A nanobody against the flagellar protein FliT

Our target is FliT, from Burkholderiales: MMDSQEVISLYETVATITDQMLMAARNGDWEELIALEARCTRHVATLKANEAPVPLTGAVRERKVQIIQKILSDDREIRSITEPWMDQLSKLMSSVGTERKLNHAYGAAPR

Our starting nanobody is: QLQLVESGGGLVQAGGSMRLSCAASGSISTSGAGWHRQAPGKQRELVAAILFSKTLYDDSVKGRFTISRDNTKNTVYLQMNSLKVEDTAVYYCARIVPRNFNIYFYWGQGTQVTVSS

Backbone model:
Amino acid sequence: MMDSQEVISLYETVATITDQMLMAARNGDWEELIALEARCTRHVATLKANEAPVPLTGAVRERKVQIIQKILSDDREIRSITEPWMDQLSKLMSSVGTERKLNHAYGAAPR
Amino acid sequence: QLQLVESGGGLVQAGGSMRLSCAASGSISTSGAGWHRQAPGKQRELVAAILFSKTLYDDSVKGRFTISRDNTKNTVYLQMNSLKVEDTAVYYCARIVPRNFNIYFYWGQGTQVTVSS
């Protein structure tokens, strides 16, 4: 069971990771972005499983709200950067897109 | 060079289920993952994908197929439920790599899935 300081520390950890994710997205470092997302998911799962039922109050609650607002802001910006890639991938589901077909040959064959 | 080897294919009755596995020779935690299929006389099509921690499915398999992966085992899975004869195809595991405003796929050798009526 996590106390209030442990909860805040974990939210701060998630915020740090989402800052790193935003920088990775801005720099086109997709391998790093993908790896960071996996770490973020683990921490969010920990929060969902272990956040205490006792409400936070006062300055601690205000700090939590500030951290969540920052995380959500970063998430919005990360999504705006990654959405064109998700759109491109969704279009590949329809088997349309000439340049995507041209770019998939390398590394495909076992030999 | 990362190699992908698919397994788990075979014959299954319509309405049945099957799970495909894809073993990677190294880490797959730094790329997207997906499954393509190619039915006789048709072009290879992407049916399921994971990229940026989001999943996408072709409409023909949505609700029936589930992609997942286990980075500790360097393995990608495709759970296929409520199989139809139209799902008969060779299924290919793929790494999905966004680069230079393009998306690149690197496939394995494929595994046959045959759905009989």

The site lies on the target's helices, where W30, L33, I34, W85, M86, L89 and M93 offer a hydrophobic surface, accompanied by the charged E31, E37, R79 and E83. Numbering runs sequentially along each chain, with no antibody scheme. All structures here are computed, and every effect on binding is a judgement from a prediction model's view of the interface, with nothing measured.

We begin with L56Y in CDR2 and N102I in CDR3, a pair predicted to be very harmful. Binder L56 rests against target M86, L89, S90 and M93, while binder N102 hydrogen-bonds to target N103. After the swaps, the nanobody cannot be placed reliably. Tyrosine adds a bulky, polar-tipped ring and isoleucine cannot make that bond, so either could be responsible.

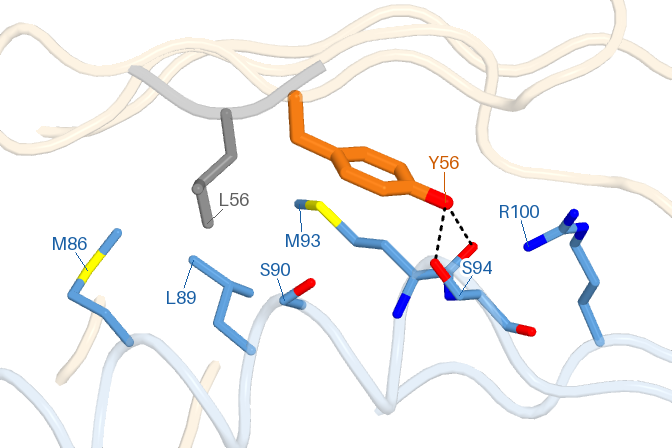
L56Y near target M86, L89, S90 and M93, with the old side chain gray, the new one orange and target residues blue. Each close-up shows one of several predicted models, with close polar atoms joined by dashes; only those that persist from model to model count as bonds in the text.

Round two makes P98Y and F105Y in CDR3, and is expected to hurt badly. Binder P98 nestles against target W30 and W85, and binder F105 against target L89 and L92. The variant has no dependable position, perhaps because these nonpolar contacts leave little room for extra bulk or hydroxyls.

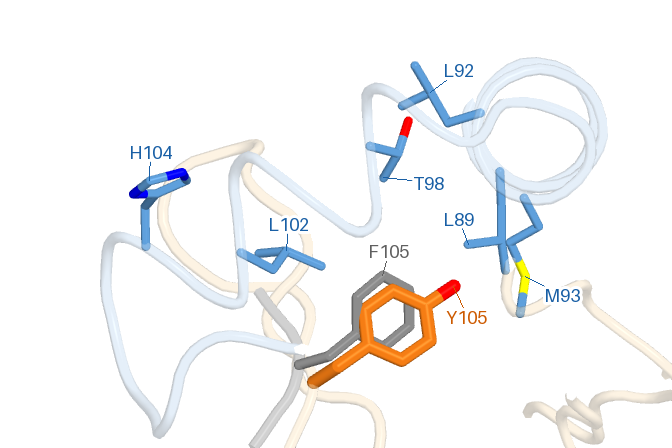
F105Y beside target L89, L92 and M93.

Next comes S53H in CDR2, predicted to weaken binding greatly. The small serine sits against target E37. With histidine the docking becomes uncertain, and a ring may simply be too large here.

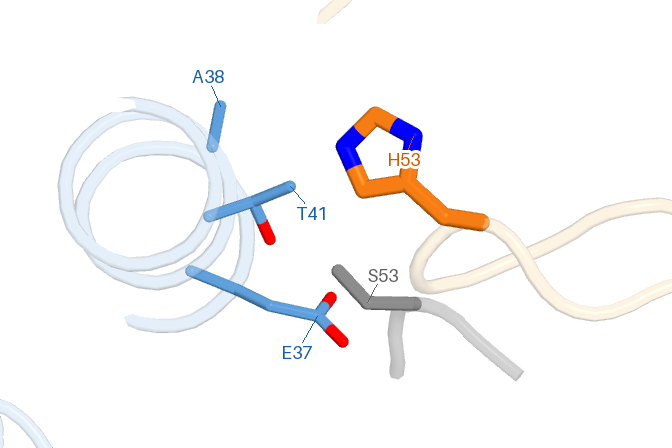
S53H with target E37, A38 and T41.

In round four, L51W in CDR2 is predicted to be severely harmful. Leucine meets target M86 and L89, whereas tryptophan yields no convincing complex. Both are hydrophobic, so size or shape is the likely problem.

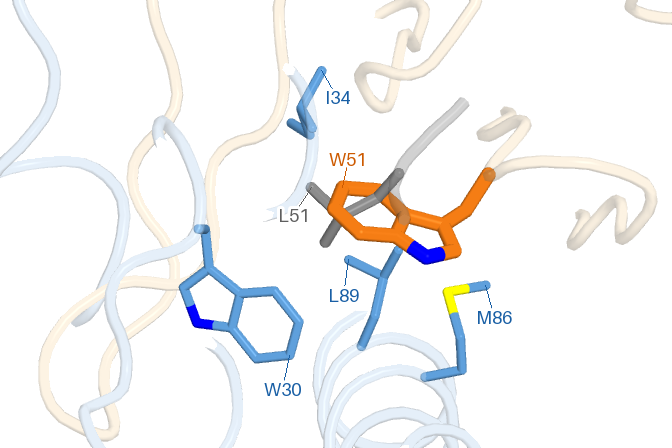
L51W among target W30, I34, M86 and L89.

Round five pairs F52Y with K54Q, and binding is predicted to weaken sharply. In CDR2, F52 is surrounded by target W30, L33, I34, T82, W85 and M86. Binder K54 touches target M86, close to the like charge of target R79. Glutamine should remove that repulsion, yet the binder loses its clear placement. Burying the tyrosine hydroxyl may be costly, though we cannot separate the swaps.

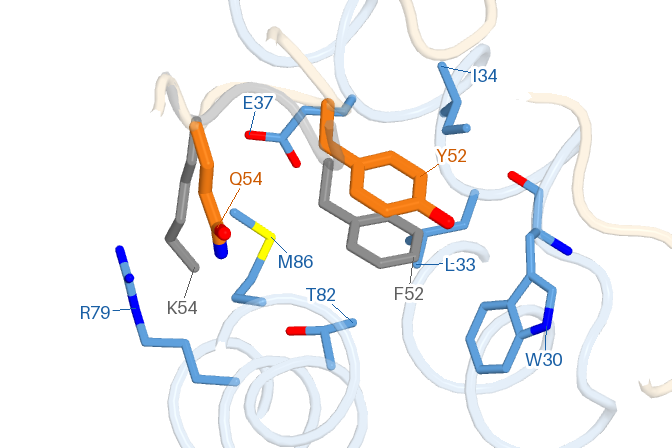
F52Y and K54Q, laid onto the earlier pose, with target W30, I34, R79 and M86.

Now we move to CDR1 with G32I, which is expected to hurt. Glycine only grazes target I34, and isoleucine leaves the arrangement unresolved. The loop may need glycine's small size or its backbone freedom.

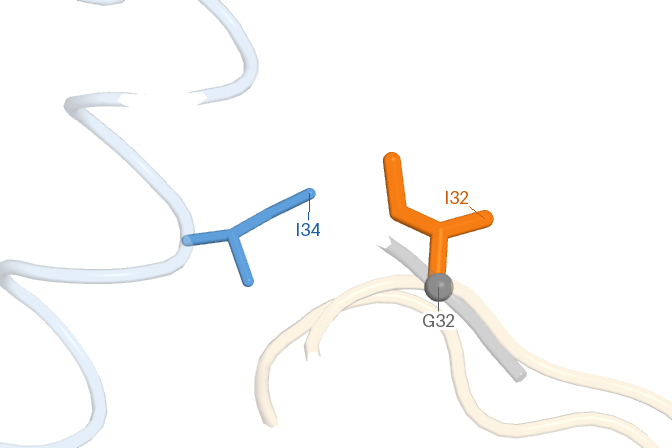
G32I, overlaid on the earlier pose, beside target I34.

Round seven, still working from the starting sequence, makes Y104S in CDR3 and is predicted to strengthen binding. Tyrosine leans on target N103, while serine has no lasting contact. The nanobody shifts, and its R99 gains a backbone hydrogen bond to target W85. Binder S53 and W107 lose their packing against target E37 and H104, respectively. Removing the ring plausibly lets the loop settle better. We carry Y104S forward in the best design so far.

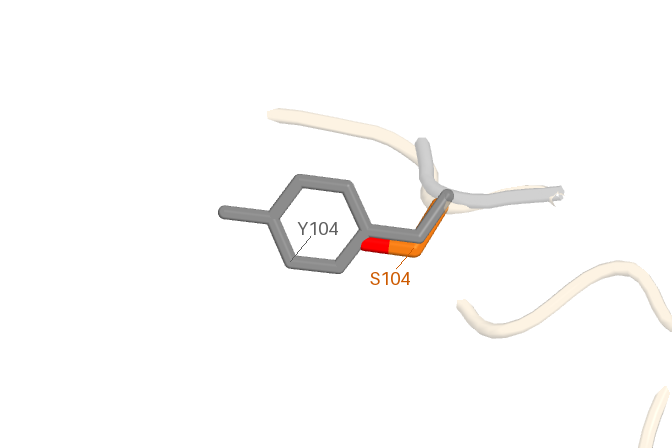
Y104S, with the old binder laid onto the new pose and no target residue near enough to draw.

In round eight, P98F in CDR3 is predicted to be very harmful. Proline lies against target W30 and W85, and phenylalanine gives no trustworthy placement. As with tyrosine earlier, a large aromatic may be a poor substitute for a compact ring that also restrains the backbone.

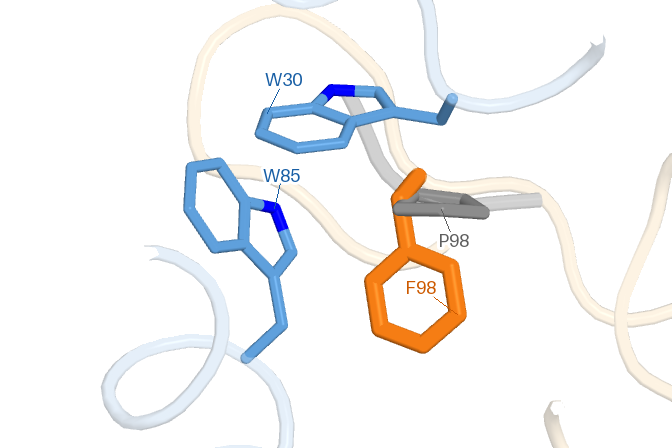
P98F, overlaid on the earlier pose, with target W30 and W85.

Round nine combines F52H and L56F in CDR2, and is expected to hurt a great deal. Binder F52 occupies the cluster around target W30, I34 and W85, and binder L56 covers target M86, L89 and M93. The variant docks ambiguously. The more polar histidine may suit that cluster poorly, but two things change at once.

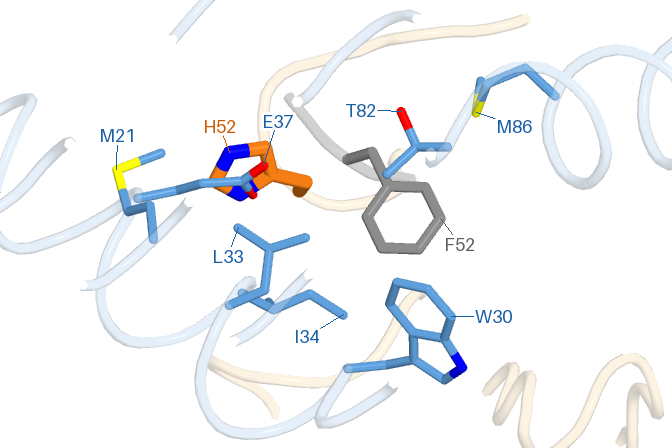
F52H, laid onto the earlier pose, among target W30, L33, I34 and M86.

With P98E and N100R in CDR3, round ten is predicted to weaken binding severely. Binder P98 contacts target W30 and W85, while binder N100 just brushes the latter. No reliable complex emerges afterward. Losing the proline, or bringing charges to this aromatic patch, could explain it.

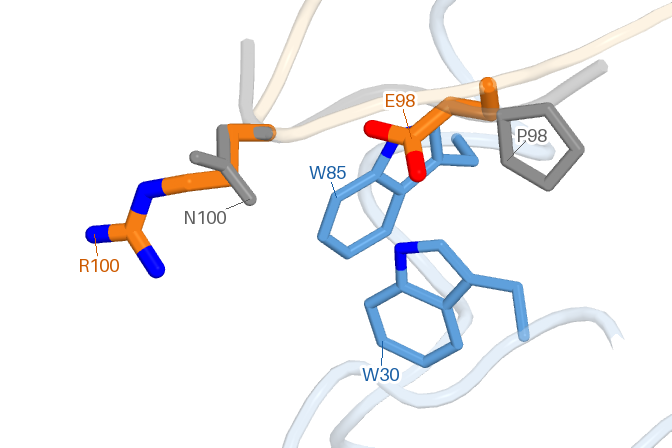
P98E and N100R, overlaid on the earlier pose, near target W30 and W85.

Round eleven brings T30M in CDR1 and I96E in CDR3, together predicted to be highly harmful. Binder T30 rests on target E31, and binder I96 lightly touches target L89. The new placement is doubtful. A carboxylate beside leucine is one suspect, and the longer methionine is another.

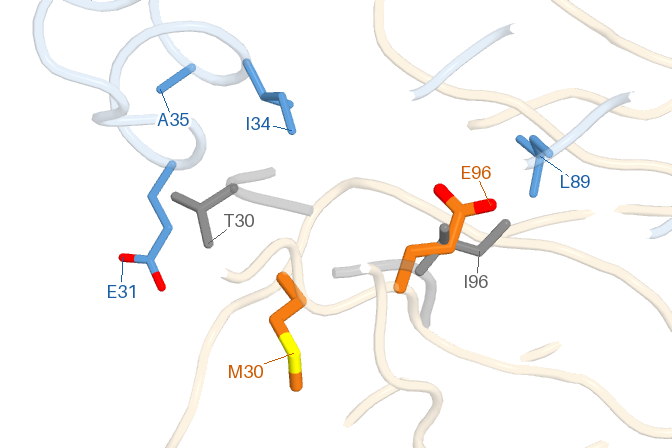
T30M and I96E, laid onto the earlier pose, with target E31, I34, A35 and L89.

In round twelve, N100G and N102D in CDR3 are expected to hurt. Binder position 100 stays at the fringe of the target's tryptophans. Binder N102, however, has a backbone hydrogen bond to target W85, which dwindles to a faint touch with aspartate. Binder R99 also loses its bond to that residue, so the loop appears less well anchored.

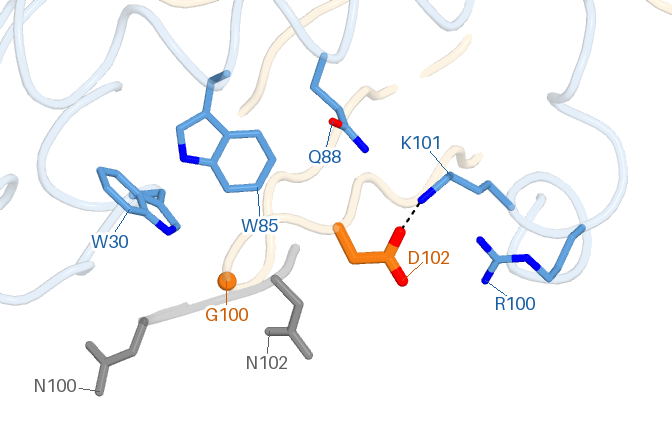
N100G and N102D near target W30, W85 and Q88.

Round thirteen makes T30S and S31N in CDR1, and binding is predicted to weaken greatly. Binder T30 meets target E31, and binder S31 skims target I34. The variant finds no settled position, an effect these light contacts do not readily explain.

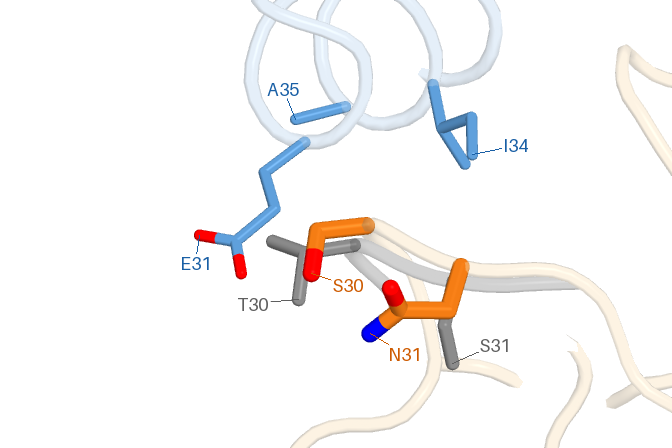
T30S and S31N, overlaid on the earlier pose, with target E31, I34 and A35.

Next, S31M alone is predicted to be very harmful. Serine scarcely reaches target I34, and although methionine could in principle add hydrophobic contact, the docking turns unreliable. This stretch of CDR1 may have little space for larger side chains.

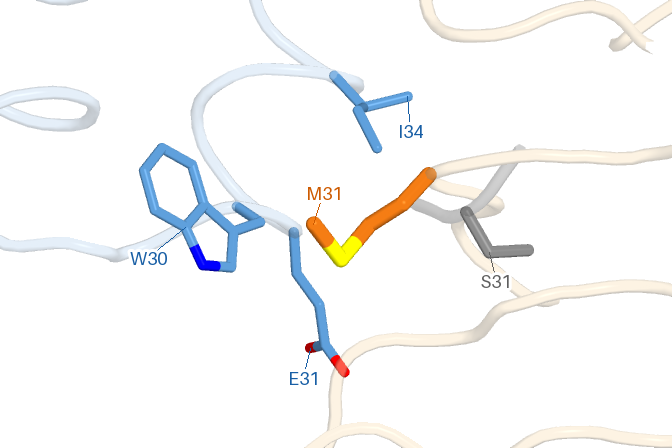
S31M, laid onto the earlier pose, beside target W30, E31 and I34.

Round fifteen tries G32Y, which is expected to hurt badly. Glycine's slight contact with target I34 gives way to an unresolved complex. Together with the isoleucine result, this suggests that the position resists bulk.

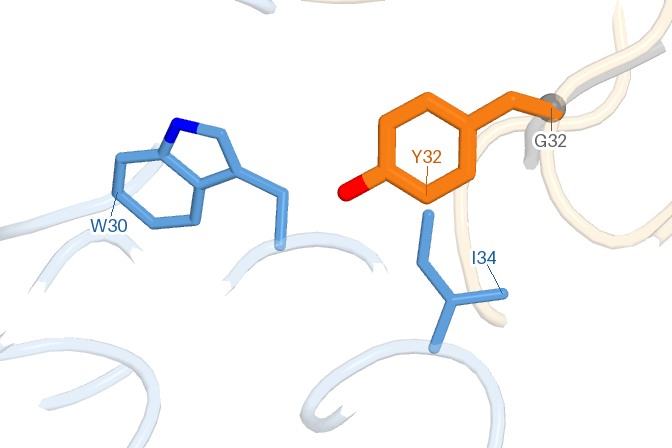
G32Y, overlaid on the earlier pose, with target W30 and I34.

In round sixteen, L56F and D58Q in CDR2 are predicted to be harmless, with no clear gain. Phenylalanine keeps leucine's contacts with target M86, L89 and M93, and glutamine, like aspartate, only grazes M93. The nanobody shifts and trades contacts: its N100 gains a hydrogen bond to target W30, for example, while its F52 leaves that residue. This tolerance hints that F52H is the larger problem in round nine. The best design so far stays unchanged.

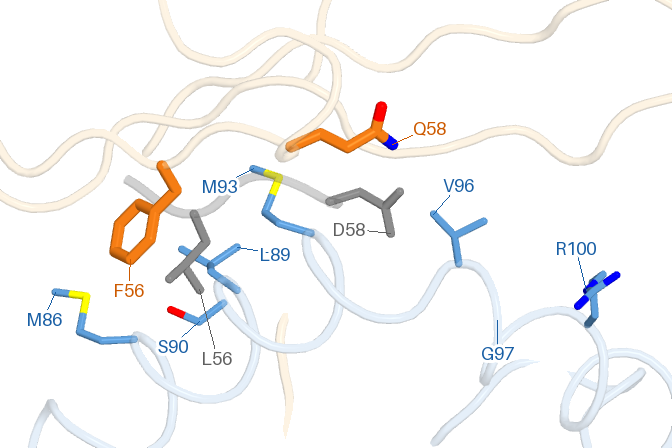
L56F and D58Q with target M86, L89, S90 and M93.

Round seventeen applies S53H to the design carrying Y104S, and it is predicted to weaken binding sharply. Here serine hydrogen-bonds to target E37. Histidine instead presses against target M21, E37 and R79, the binder moves, and its R99 loses the backbone bond to target W85. Broader contact apparently fails to repay the lost hydrogen bonds.

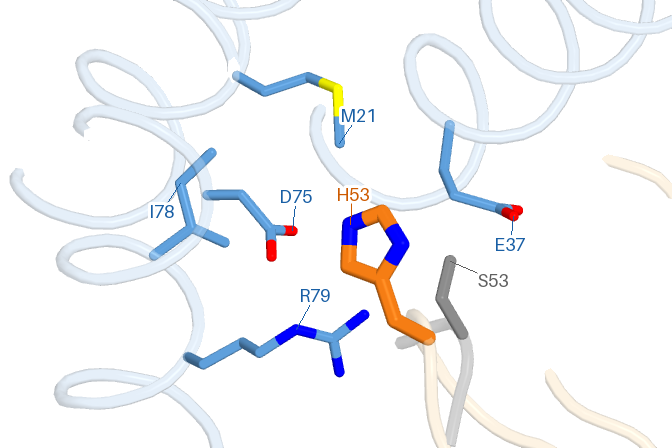
S53H, with the old binder laid onto the new pose, near target M21, E37 and R79.

Round eighteen joins K54R in CDR2 with F101G in CDR3, and is predicted to be helpful. Lysine only contacts target M86. Arginine keeps that contact and adds a hydrogen bond to target T82 and a salt bridge to target E83, despite the like charge of nearby R79. Binder F101 hardly touches target Q88, whereas glycine makes a backbone hydrogen bond to it. Binder D58 and I103 gain packing on target M93 and L92, respectively, although binder R99 loses its bond to target W85. Arginine's broad guanidinium group and glycine's flexibility may both contribute, and both swaps enter the best design so far.

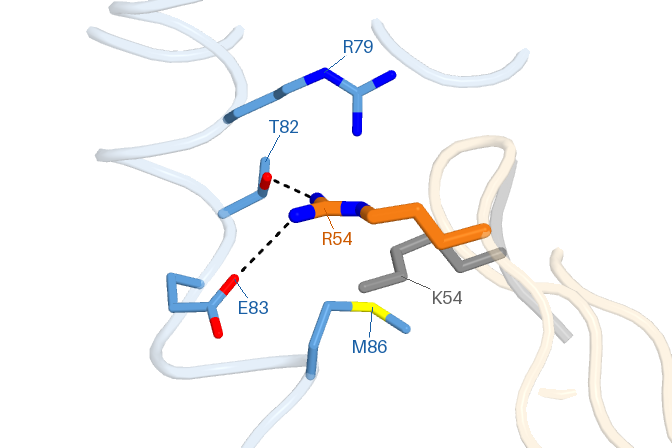
K54R with target R79, T82, E83 and M86.

In round nineteen, S29F in CDR1 and D58Y in CDR2 are expected to hurt severely. Binder S29 shares a backbone-to-backbone hydrogen bond with target A35, while phenylalanine holds no steady contact. Tyrosine, like aspartate, lies against target M93. The nanobody shifts and picks up contacts elsewhere, but its F52 loses target L33 and I34. Loosening the hold on that helix may be the cost.

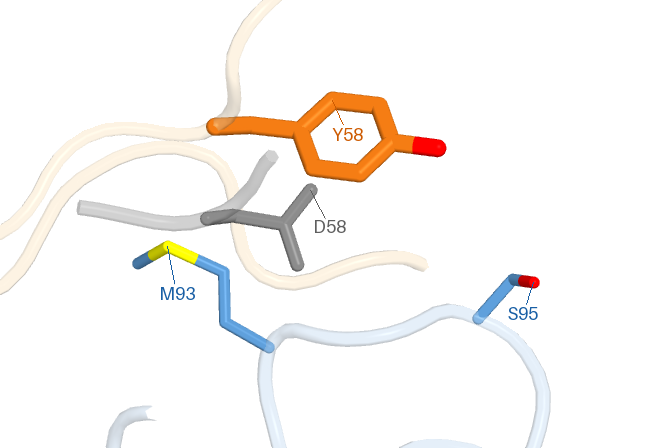
D58Y beside target M93 and S95.

The best design overall therefore carries K54R, F101G and Y104S. Its interface is confidently modelled, and it is predicted to bind far better than the start.

Its sequence is: QLQLVESGGGLVQAGGSMRLSCAASGSISTSGAGWHRQAPGKQRELVAAILFSRTLYDDSVKGRFTISRDNTKNTVYLQMNSLKVEDTAVYYCARIVPRNGNISFYWGQGTQVTVSS

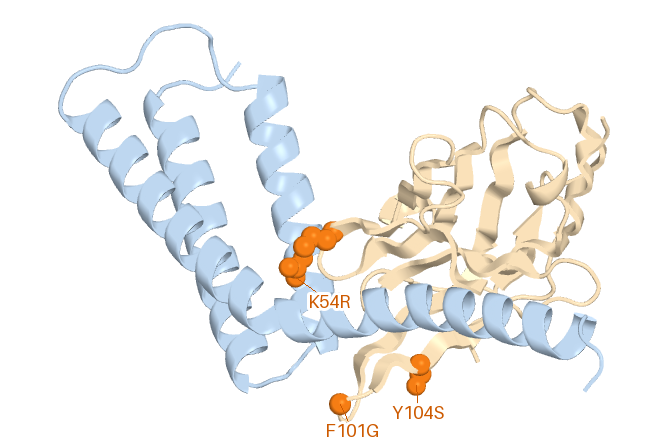
The final complex, with the target pale blue, the binder pale orange and the side chains that differ from the start as orange spheres.

So what does FliT want from a binder? The predictions favor a closely fitted hydrophobic core. Binder F52 supplies a nonpolar ring among target W30, L33, I34, W85 and M86, and binder P98 a compact one against the tryptophans. Binder L46, L51, L56, I103 and F105 cover the helix from target W85 to M93.

Around that core, the predictions favor a small hydrogen-bonding serine at binder position 53 for target E37, and serine over tyrosine at binder position 104. They also favor the binder's R54 and G101 as a pair, reaching target T82, E83 and Q88. They disfavor extra bulk at binder positions 31, 32, 51, 53 and 98 and, less certainly because the swaps come in pairs, added polarity at 52, 96 and 105 or a large ring at 29.